# A nanobody on the strands and loop of a bacterial thioesterase domain

The nanobody covers several strands and an acidic loop on a bacterial thioesterase domain-containing protein, a surface mixing charged, polar and hydrophobic side chains. All structures and outcomes here are computed, not measured.

Target sequence: MTTEPVALTVDTINAVVQSSFPGSSHICHEIGDNYAVTRLEVDDAHIRPGGYVSGPTQFGAADAALWYACFAALGRIEQMALTSELSIRFLRPAIGKVVWARADVDIMTRRSIVGTVQVWMDDDLDRITATAQGTYAIPLAK

Starting nanobody: DVQLQASGGGSVQAGGSLRLSCVASQNNISKYRMGWYRQVPGSQRERVALIFTDLTTYAGSVEGRFTISRDNAKNSIYLQMNNLKPEDSAVYYCRAFRRKDYWGQGTQVTVSS

Computed backbone of the complex, before any changes:
């Protein structure tokens, strides 16, 4: 069997995500060597009392970023890569128009990918609002 | 640890241009927030420009005149400084950080009237 793989790009990832998760707001902004970056435009659904971006929204950004980073590490889209564990620490209030997250793969085994995530707002590049660490389970190769 | 080596400073007339370079000792510099800071004696060091992923941010005083860029293959960041003004005179430091801060040696920029 010689099926041509779908090219691994931001556009192909976002097309798959929109097909599989209609209404997902965390877009893949960038992928590279063992990393991925997500972007989310903040709207009212993401805001908690006090005007801050909610913890669940930031958690979702971290989770999406790590999922996309798994694709970068594997060199392919793998929709059945599933979160095994994700722990987040909120460091600073998140205020702004855009939530960014960057996930970097730290360790890849046959069955799992472990990575870390930084979350920040807008162009405030020297201040992170949250950090996360997590593990994705990778289905066995066919 | 990351070691950073800055170069490209010098003296120039107002209105001129300089390009600063900062070479990192490690590959895969894209995982670091990197940038340029500057300091005049007696003042706090100020952020000039940062780059992380494909995003950049600039101090208001240099926006439109300075451009930061990164070349991952050369493990380097650059600061193109155009339309230089005497108030841009300072020691310029490159910085890389992810969990720890790493600083280069400064490079002096002097802009004369």
């Amino acid at each position: 069997m010689t099926t041509e793989p779908v090219a691994l790009t931001v556009d192909t990832i976002n097309a798959v995500v929109q097909s599989s998760f209609p209404g997902s707001s965390h877009i893949c902004h960038e992928i590279g060597d063992n990393y991925a970056v997500t972007r989310l435009e903040v709207d009212d659904a993401h805001i908690r009392p006090g005007g801050y971006v909610s913890g669940p929204t930031q958690f979702g950004a971290a989770d999406a970023a790590l999922w996309y980073a798994c694709f970068a590490a594997l060199g392919r889209i793998e929709q059945m890569a599933l979160t095994s564990e994700l722990s987040i620490r909120f460091l600073r209030p998140a205020i702004g128009k855009v939530v960014w997250a960057r996930a970097d793969v730290d360790i890849m085994t046959r069955r799992s990918i472990v990575g870390t995530v930084q979350v920040w707002m807008d162009d405030d590049l020297d201040r992170i609002t949250a950090t996360a660490q997590g593990t994705y389970a990778i289905p066995l190769a066919k | 640890d990351v070691q950073l080596q800055a170069s490209g400073g010098g003296s120039v007339q107002a209105g001129g241009s300089l390009r600063l370079s900062c070479v990192a000792s490690q590959n895969n510099i894209s995982k670091y927030r990197m940038g340029w800071y500057r300091q005049v004696p007696g003042s706090q060091r100020e952020r000039v420009a940062l780059i992380f992923t494909d995003l950049t941010t600039y101090a208001g005083s240099v926006e439109g005149r300075f451009t930061i860029s990164r070349d991952n293959a050369k493990n380097s960041i650059y600061l193109q400084m155009n339309n230089l003004k005497p108030e841009d005179s300072a020691v310029y430091y490159c910085r890389a950080f992810r969990r720890k801060d790493y600083w280069g040696q400064g490079t002096q920029v002097t802009v004369s009237s």

Numbering is sequential along each chain, not by antibody convention. Each step is compared with the parent, the best design so far, which stays unless a replacement is stated. All swaps are in the nanobody.

## Step 1: T56I/R98Y

Problem: What do a greasier CDR2 and an aromatic in CDR3 do?

Solution: The pair is computed to be unfavorable. Arg98 hydrogen-bonds to target Thr116, whereas Tyr98 only grazes it and Gln118. Position 56 stays peripheral, while packing against target Asp123 and Asp126 is lost elsewhere. The missing hydrogen bond may contribute.

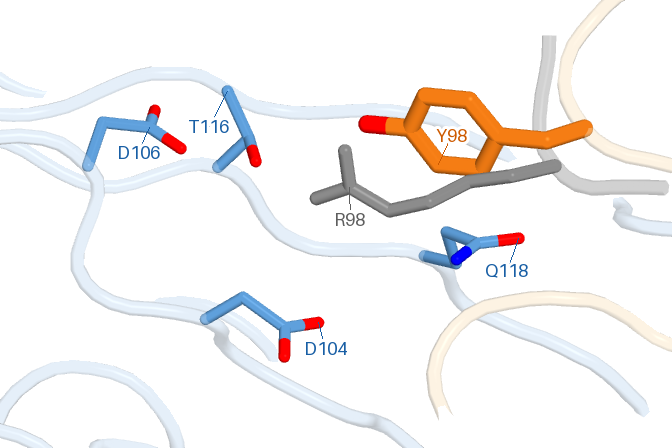
R98Y near target Thr116 and Gln118, with the old side chain gray, the new one orange and target residues blue. In every panel, a dashed line is a polar contact in that particular model; a bond that most other predictions lack is treated as absent in the text.

## Step 2: S30L/T53Y/T57H/F97N

Problem: How do three larger side chains and a polar position 97 fare?

Solution: A much weaker binder is expected. No reliable placement emerges, so the new contacts are unknown. In the parent, Thr53 rests against target Val37 and Thr57 hydrogen-bonds to target Asp123; rings might crowd these sites.

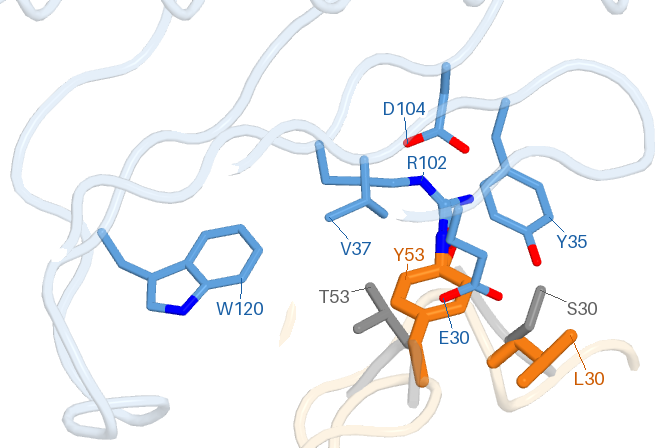
T53Y and S30L near target Val37 and Arg102.

## Step 3: K31Q/F97A

Problem: What follows from removing a CDR1 charge and a CDR3 ring?

Solution: This is predicted to be advantageous and becomes the parent. Lys31 only brushed target Arg102 and Asp104, while Gln31 makes a backbone hydrogen bond to target Gln118. Ala97 gives up phenylalanine's packing on target Asp126. Nearby, Ser30 adds a hydrogen bond to target Arg102, Phe52 reaches target Leu125, and Arg33 trades a bond to Leu125's backbone for packing on target Ile128. Less positive charge near Arg102 and less bulk may both help.

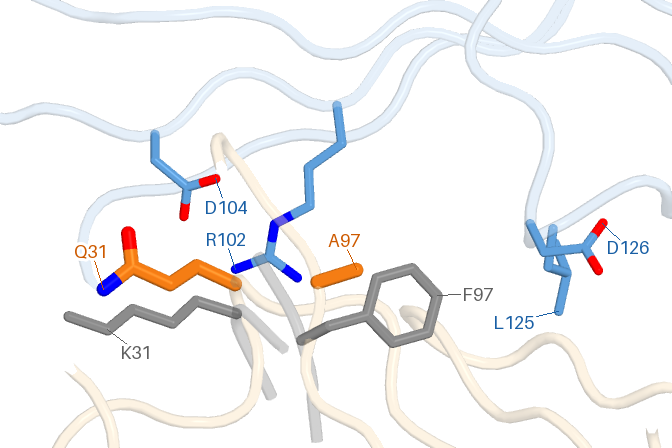
K31Q and F97A with target Arg102, Asp104, Leu125 and Asp126.

## Step 4: R33F/R98Q

Problem: Can neutral residues replace arginines in CDR1 and CDR3?

Solution: The swaps are predicted to be severely damaging, leaving no dependable pose. Arg33 hydrogen-bonded to target Gln118, which phenylalanine's side chain cannot do. Arg98 formed a salt bridge with target Asp106, which requires a charge. Either loss could matter.

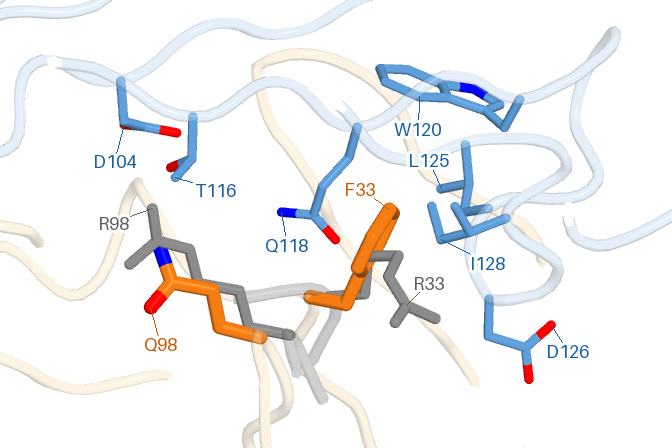
R33F and R98Q near target Thr116, Gln118 and Ile128.

## Step 5: F52W/T57I

Problem: How does extra hydrophobic bulk suit CDR2?

Solution: It is computed to be strongly unfavorable, and the binding position becomes uncertain. Phe52 lay against target Arg102, Gln118, Trp120 and Leu125, where tryptophan may be too large. Isoleucine also lacks Thr57's hydroxyl for bonding to target Asp123.

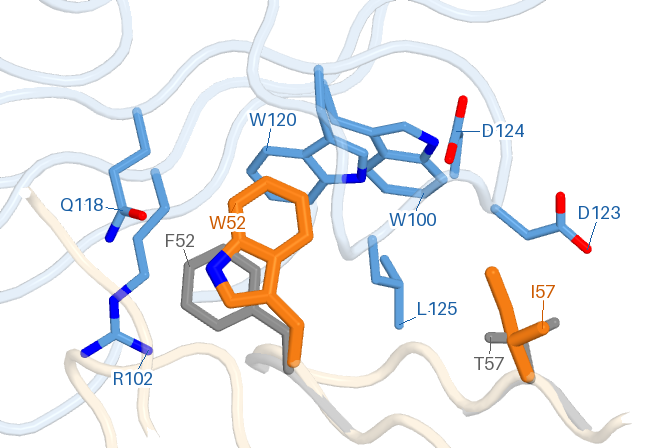
F52W and T57I laid onto the parent's pose, near target Trp120, Asp123 and Leu125.

## Step 6: R33E/L50T/T53V/T56L

Problem: What happens when a CDR1 charge reversal joins three CDR2 swaps?

Solution: The variant is expected to be a far weaker binder and has no settled pose. Glutamate replaces Arg33 near the target's acidic loop, plausibly causing repulsion. Threonine also offers less hydrophobic surface than Leu50, which leaned on target Leu125 and Asp126. No single cause is isolated.

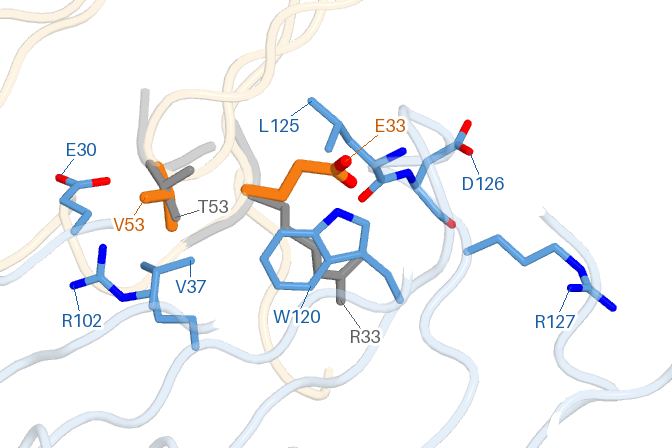
T53V and R33E laid onto the parent's pose, near target Val37 and Asp126.

## Step 7: L50I/I51V/F52Y/T57W

Problem: How does CDR2 take three conservative swaps and a tryptophan?

Solution: The set is predicted to be highly damaging, with no trustworthy complex. Leu50, Phe52 and Thr57 all pressed against target Leu125, and Ile51 skimmed it. Reshaping them together may spoil the fit around that leucine.

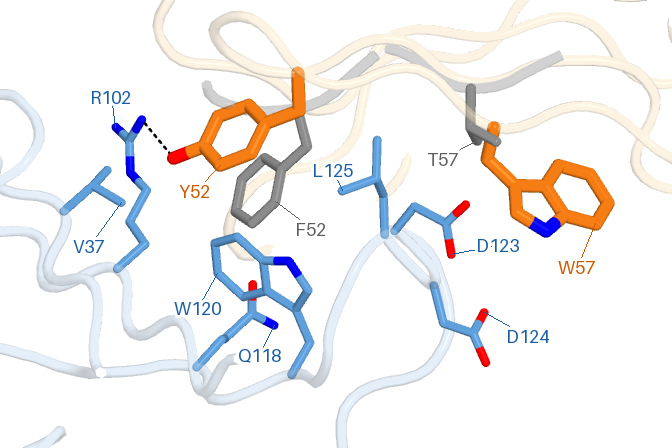
F52Y and T57W near target Trp120, Asp123 and Leu125.

## Step 8: L50V/R99N

Problem: What comes of shortening side chains in CDR2 and CDR3?

Solution: Both together are predicted to be tolerated, with no real gain. Val50 keeps leucine's contact with target Leu125 but not Asp126. Asn99 loses arginine's salt bridge to target Asp106, which therefore seems dispensable. A new hydrogen bond from Arg33 to the backbone of target Asp126 may compensate.

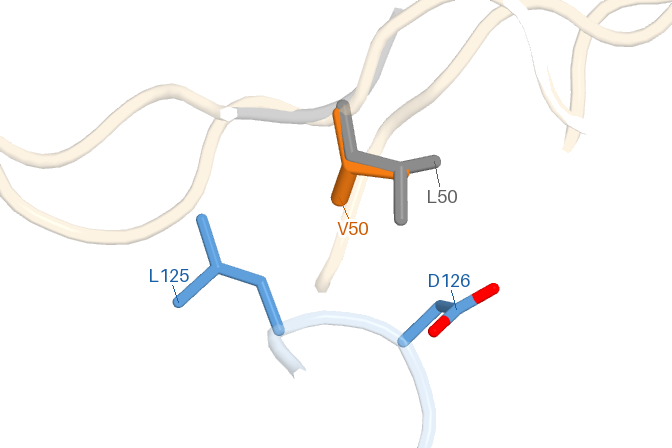
L50V beside target Leu125 and Asp126.

## Step 9: D54S/T57F

Problem: How does CDR2 fare with one acid fewer and one ring more?

Solution: A stronger binder is expected, and it becomes the parent. Asp54 hydrogen-bonded to target His29 but sat near the like-charged target Glu30. Ser54 instead hydrogen-bonds to Glu30, probably relieving repulsion. Phe57 loses the bond to target Asp123 and makes only light contact. Elsewhere, framework Arg47 gains a salt bridge with target Asp124, and Arg33 bonds to the backbone of target Asp126.

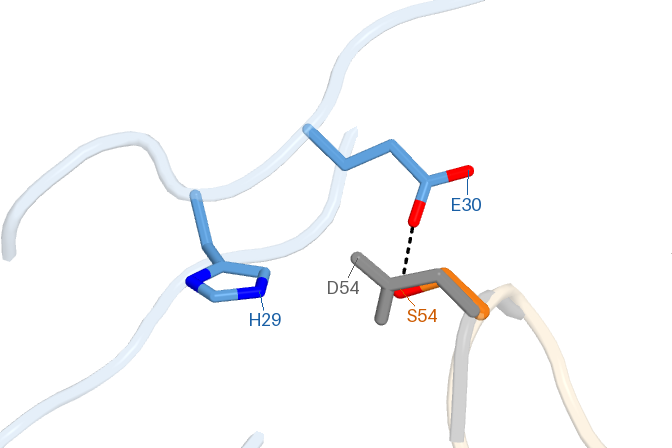
D54S beside target His29 and Glu30.

## Step 10: I51T/L55F

Problem: What do a polar position 51 and an aromatic position 55 do to CDR2?

Solution: They are computed to be very unfavorable. Yet Phe55 meets target Trp100, Trp120 and Leu125 just as leucine did, and position 51 still only skims Leu125. The contacts do not explain the drop.

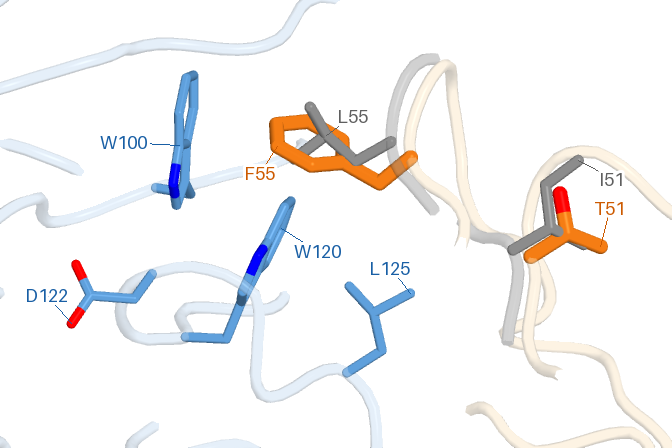
L55F and I51T near target Trp100, Trp120 and Leu125.

## Step 11: S30G/Y32L/F57T/D101E

Problem: What results from restoring Thr57 alongside swaps in CDR1 and CDR3?

Solution: The combination is computed to be favorable and becomes the parent. Thr57 regains the hydrogen bond to target Asp123 and packs against Leu125, a plausible but unisolated benefit. Gly30 keeps the backbone bond to target Arg102 while losing serine's side-chain bond. Positions 32 and 101 have no lasting target contact before or after, and the Arg33 and Arg47 gains from step 9 disappear.

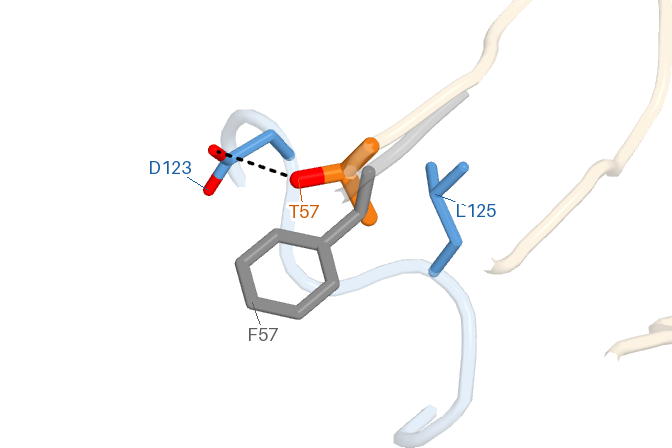
F57T beside target Asp123 and Leu125.

## Step 12: Q31L/I51V/F52L/R98S

Problem: How do four swaps spread across all three CDRs fare?

Solution: This design is expected to be a much weaker binder, and its placement is unresolved. Leucine may not fill the space of Phe52's flat ring against target Arg102 and Trp120. Serine cannot reproduce Arg98's salt bridge to target Asp106, and Gln31's backbone bond to target Gln118 may also be disturbed.

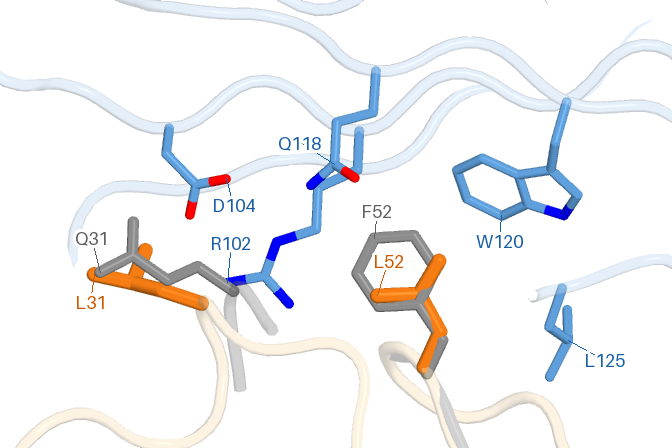
F52L and Q31L near target Arg102, Gln118 and Trp120.

## Step 13: G30S/T53G

Problem: What if CDR1 gives up a glycine and CDR2 acquires one?

Solution: The exchange is predicted to be heavily damaging. Ser30 recovers its extra bond to target Arg102, but Gly53 loses threonine's packing on target Val37 and scarcely reaches Arg102. Phe52 leaves target Leu125, and Ser54 loses its backbone bond to target Glu30. Since earlier parents carried Ser30, a loosened CDR2 is the likelier cause.

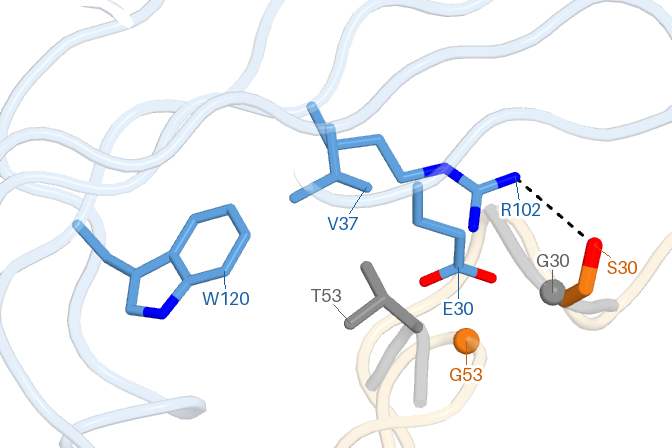
T53G and G30S near target Val37 and Arg102.

## Step 14: R95Y/R98H

Problem: Can rings stand in for two CDR3 arginines?

Solution: The swaps are predicted to be tolerated, leaving the design about level. Tyr95 packs against target Asp126, which arginine only grazed. His98 abandons target Asp106 and Thr116 to hydrogen-bond and pack with target Gln118, while Phe52 loses its contact there. The new contacts seem to offset the old.

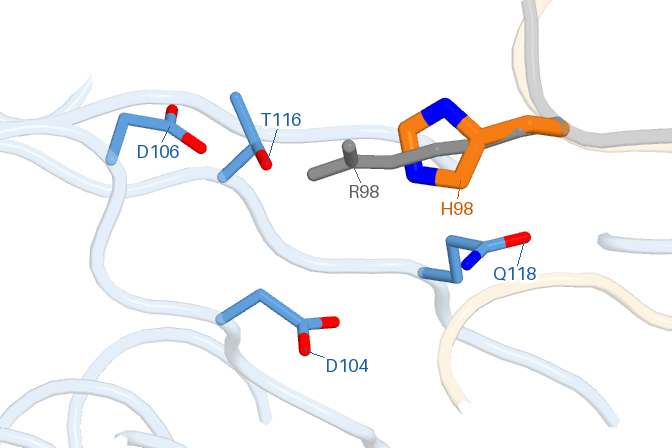
R98H with target Asp106, Thr116 and Gln118.

## Step 15: S54I/R99K

Problem: What is the effect of a hydrophobic position 54 and lysine in CDR3?

Solution: A weaker binder is expected. Ile54 packs against target His29 and Glu30 and keeps the backbone bond to Glu30, but lacks serine's hydroxyl bond. Lys99 loses only faint contacts with target Asp106 and Thr116, and Phe52 leaves target Gln118. Placing a hydrocarbon beside the glutamate is the likelier cost.

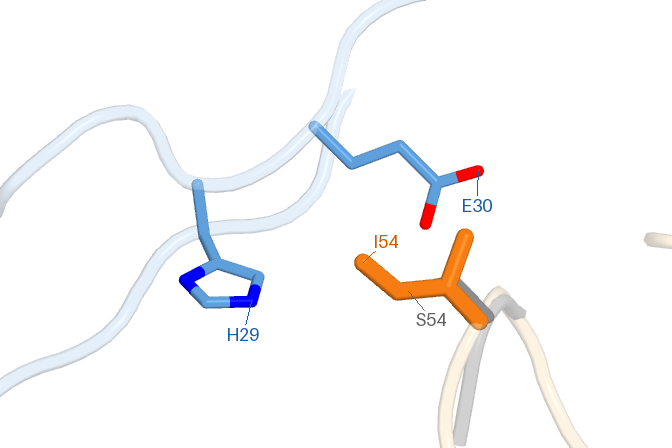
S54I beside target His29 and Glu30.

## Step 16: G30S/F52Y/T53I/L55F

Problem: How does Ser30 combine with three enlarged CDR2 side chains?

Solution: The result is computed to be sharply unfavorable, without a credible pose. Phe52, Thr53 and Leu55 together covered target Val37, Trp100, Arg102 and Trp120. Enlarging all three may overfill this patch.

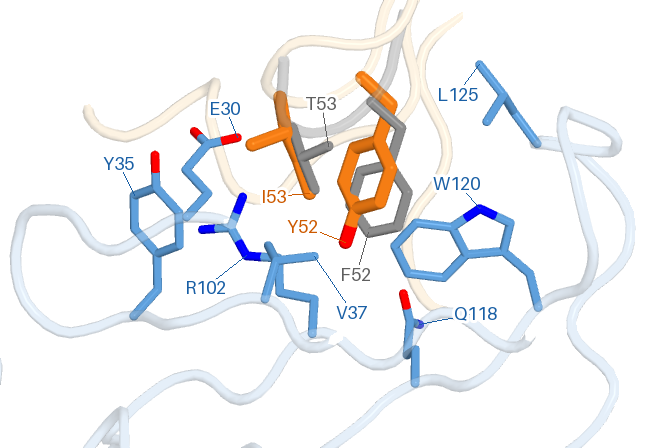
F52Y and T53I near target Val37, Arg102 and Trp120.

## What this target wants

The best design comes from step 11 and is expected to be a far stronger binder than the start, with a confidently modelled interface. It carries S30G/K31Q/Y32L/D54S/F97A/D101E.

Final nanobody: DVQLQASGGGSVQAGGSLRLSCVASQNNIGQLRMGWYRQVPGSQRERVALIFTSLTTYAGSVEGRFTISRDNAKNSIYLQMNNLKPEDSAVYYCRAARRKEYWGQGTQVTVSS

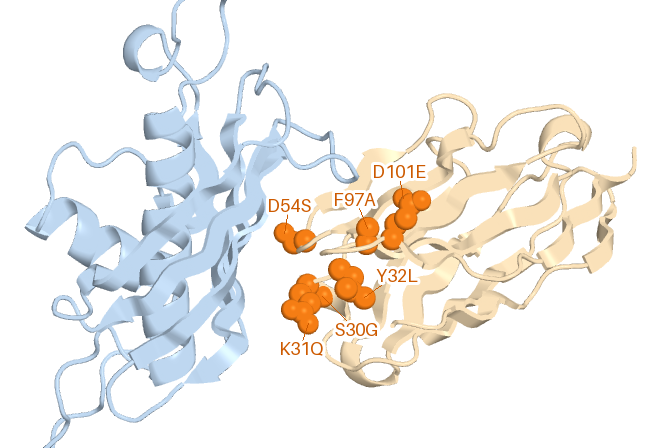
The final complex, with the target pale blue, the nanobody pale orange and side chains differing from the start as orange spheres.

Because swaps came in groups, preferences at single positions are inferences. The predictions favor a CDR2 core of Phe52, Thr53 and Leu55 over the target patch of Val37, Trp100, Arg102, Trp120 and Leu125. Every variant altering one of these three fares far worse. Position 50 takes leucine or valine against target Leu125.

Around this core, the predictions favor small hydroxyl side chains, with Ser54 facing target Glu30 and Thr57 facing target Asp123, although a ring at 57 can be accommodated. The backbone at positions 30 and 31 bonds to target Arg102 and Gln118. Arg33 also holds target Gln118, while framework Tyr37 and Arg47 engage target Asp126. CDR3 appears more forgiving: alanine suits position 97, and arginine or histidine can supply a hydrogen bond at 98.

The predictions argue against resizing the core, replacing Arg33, or putting an acidic or hydrophobic side chain beside target Glu30.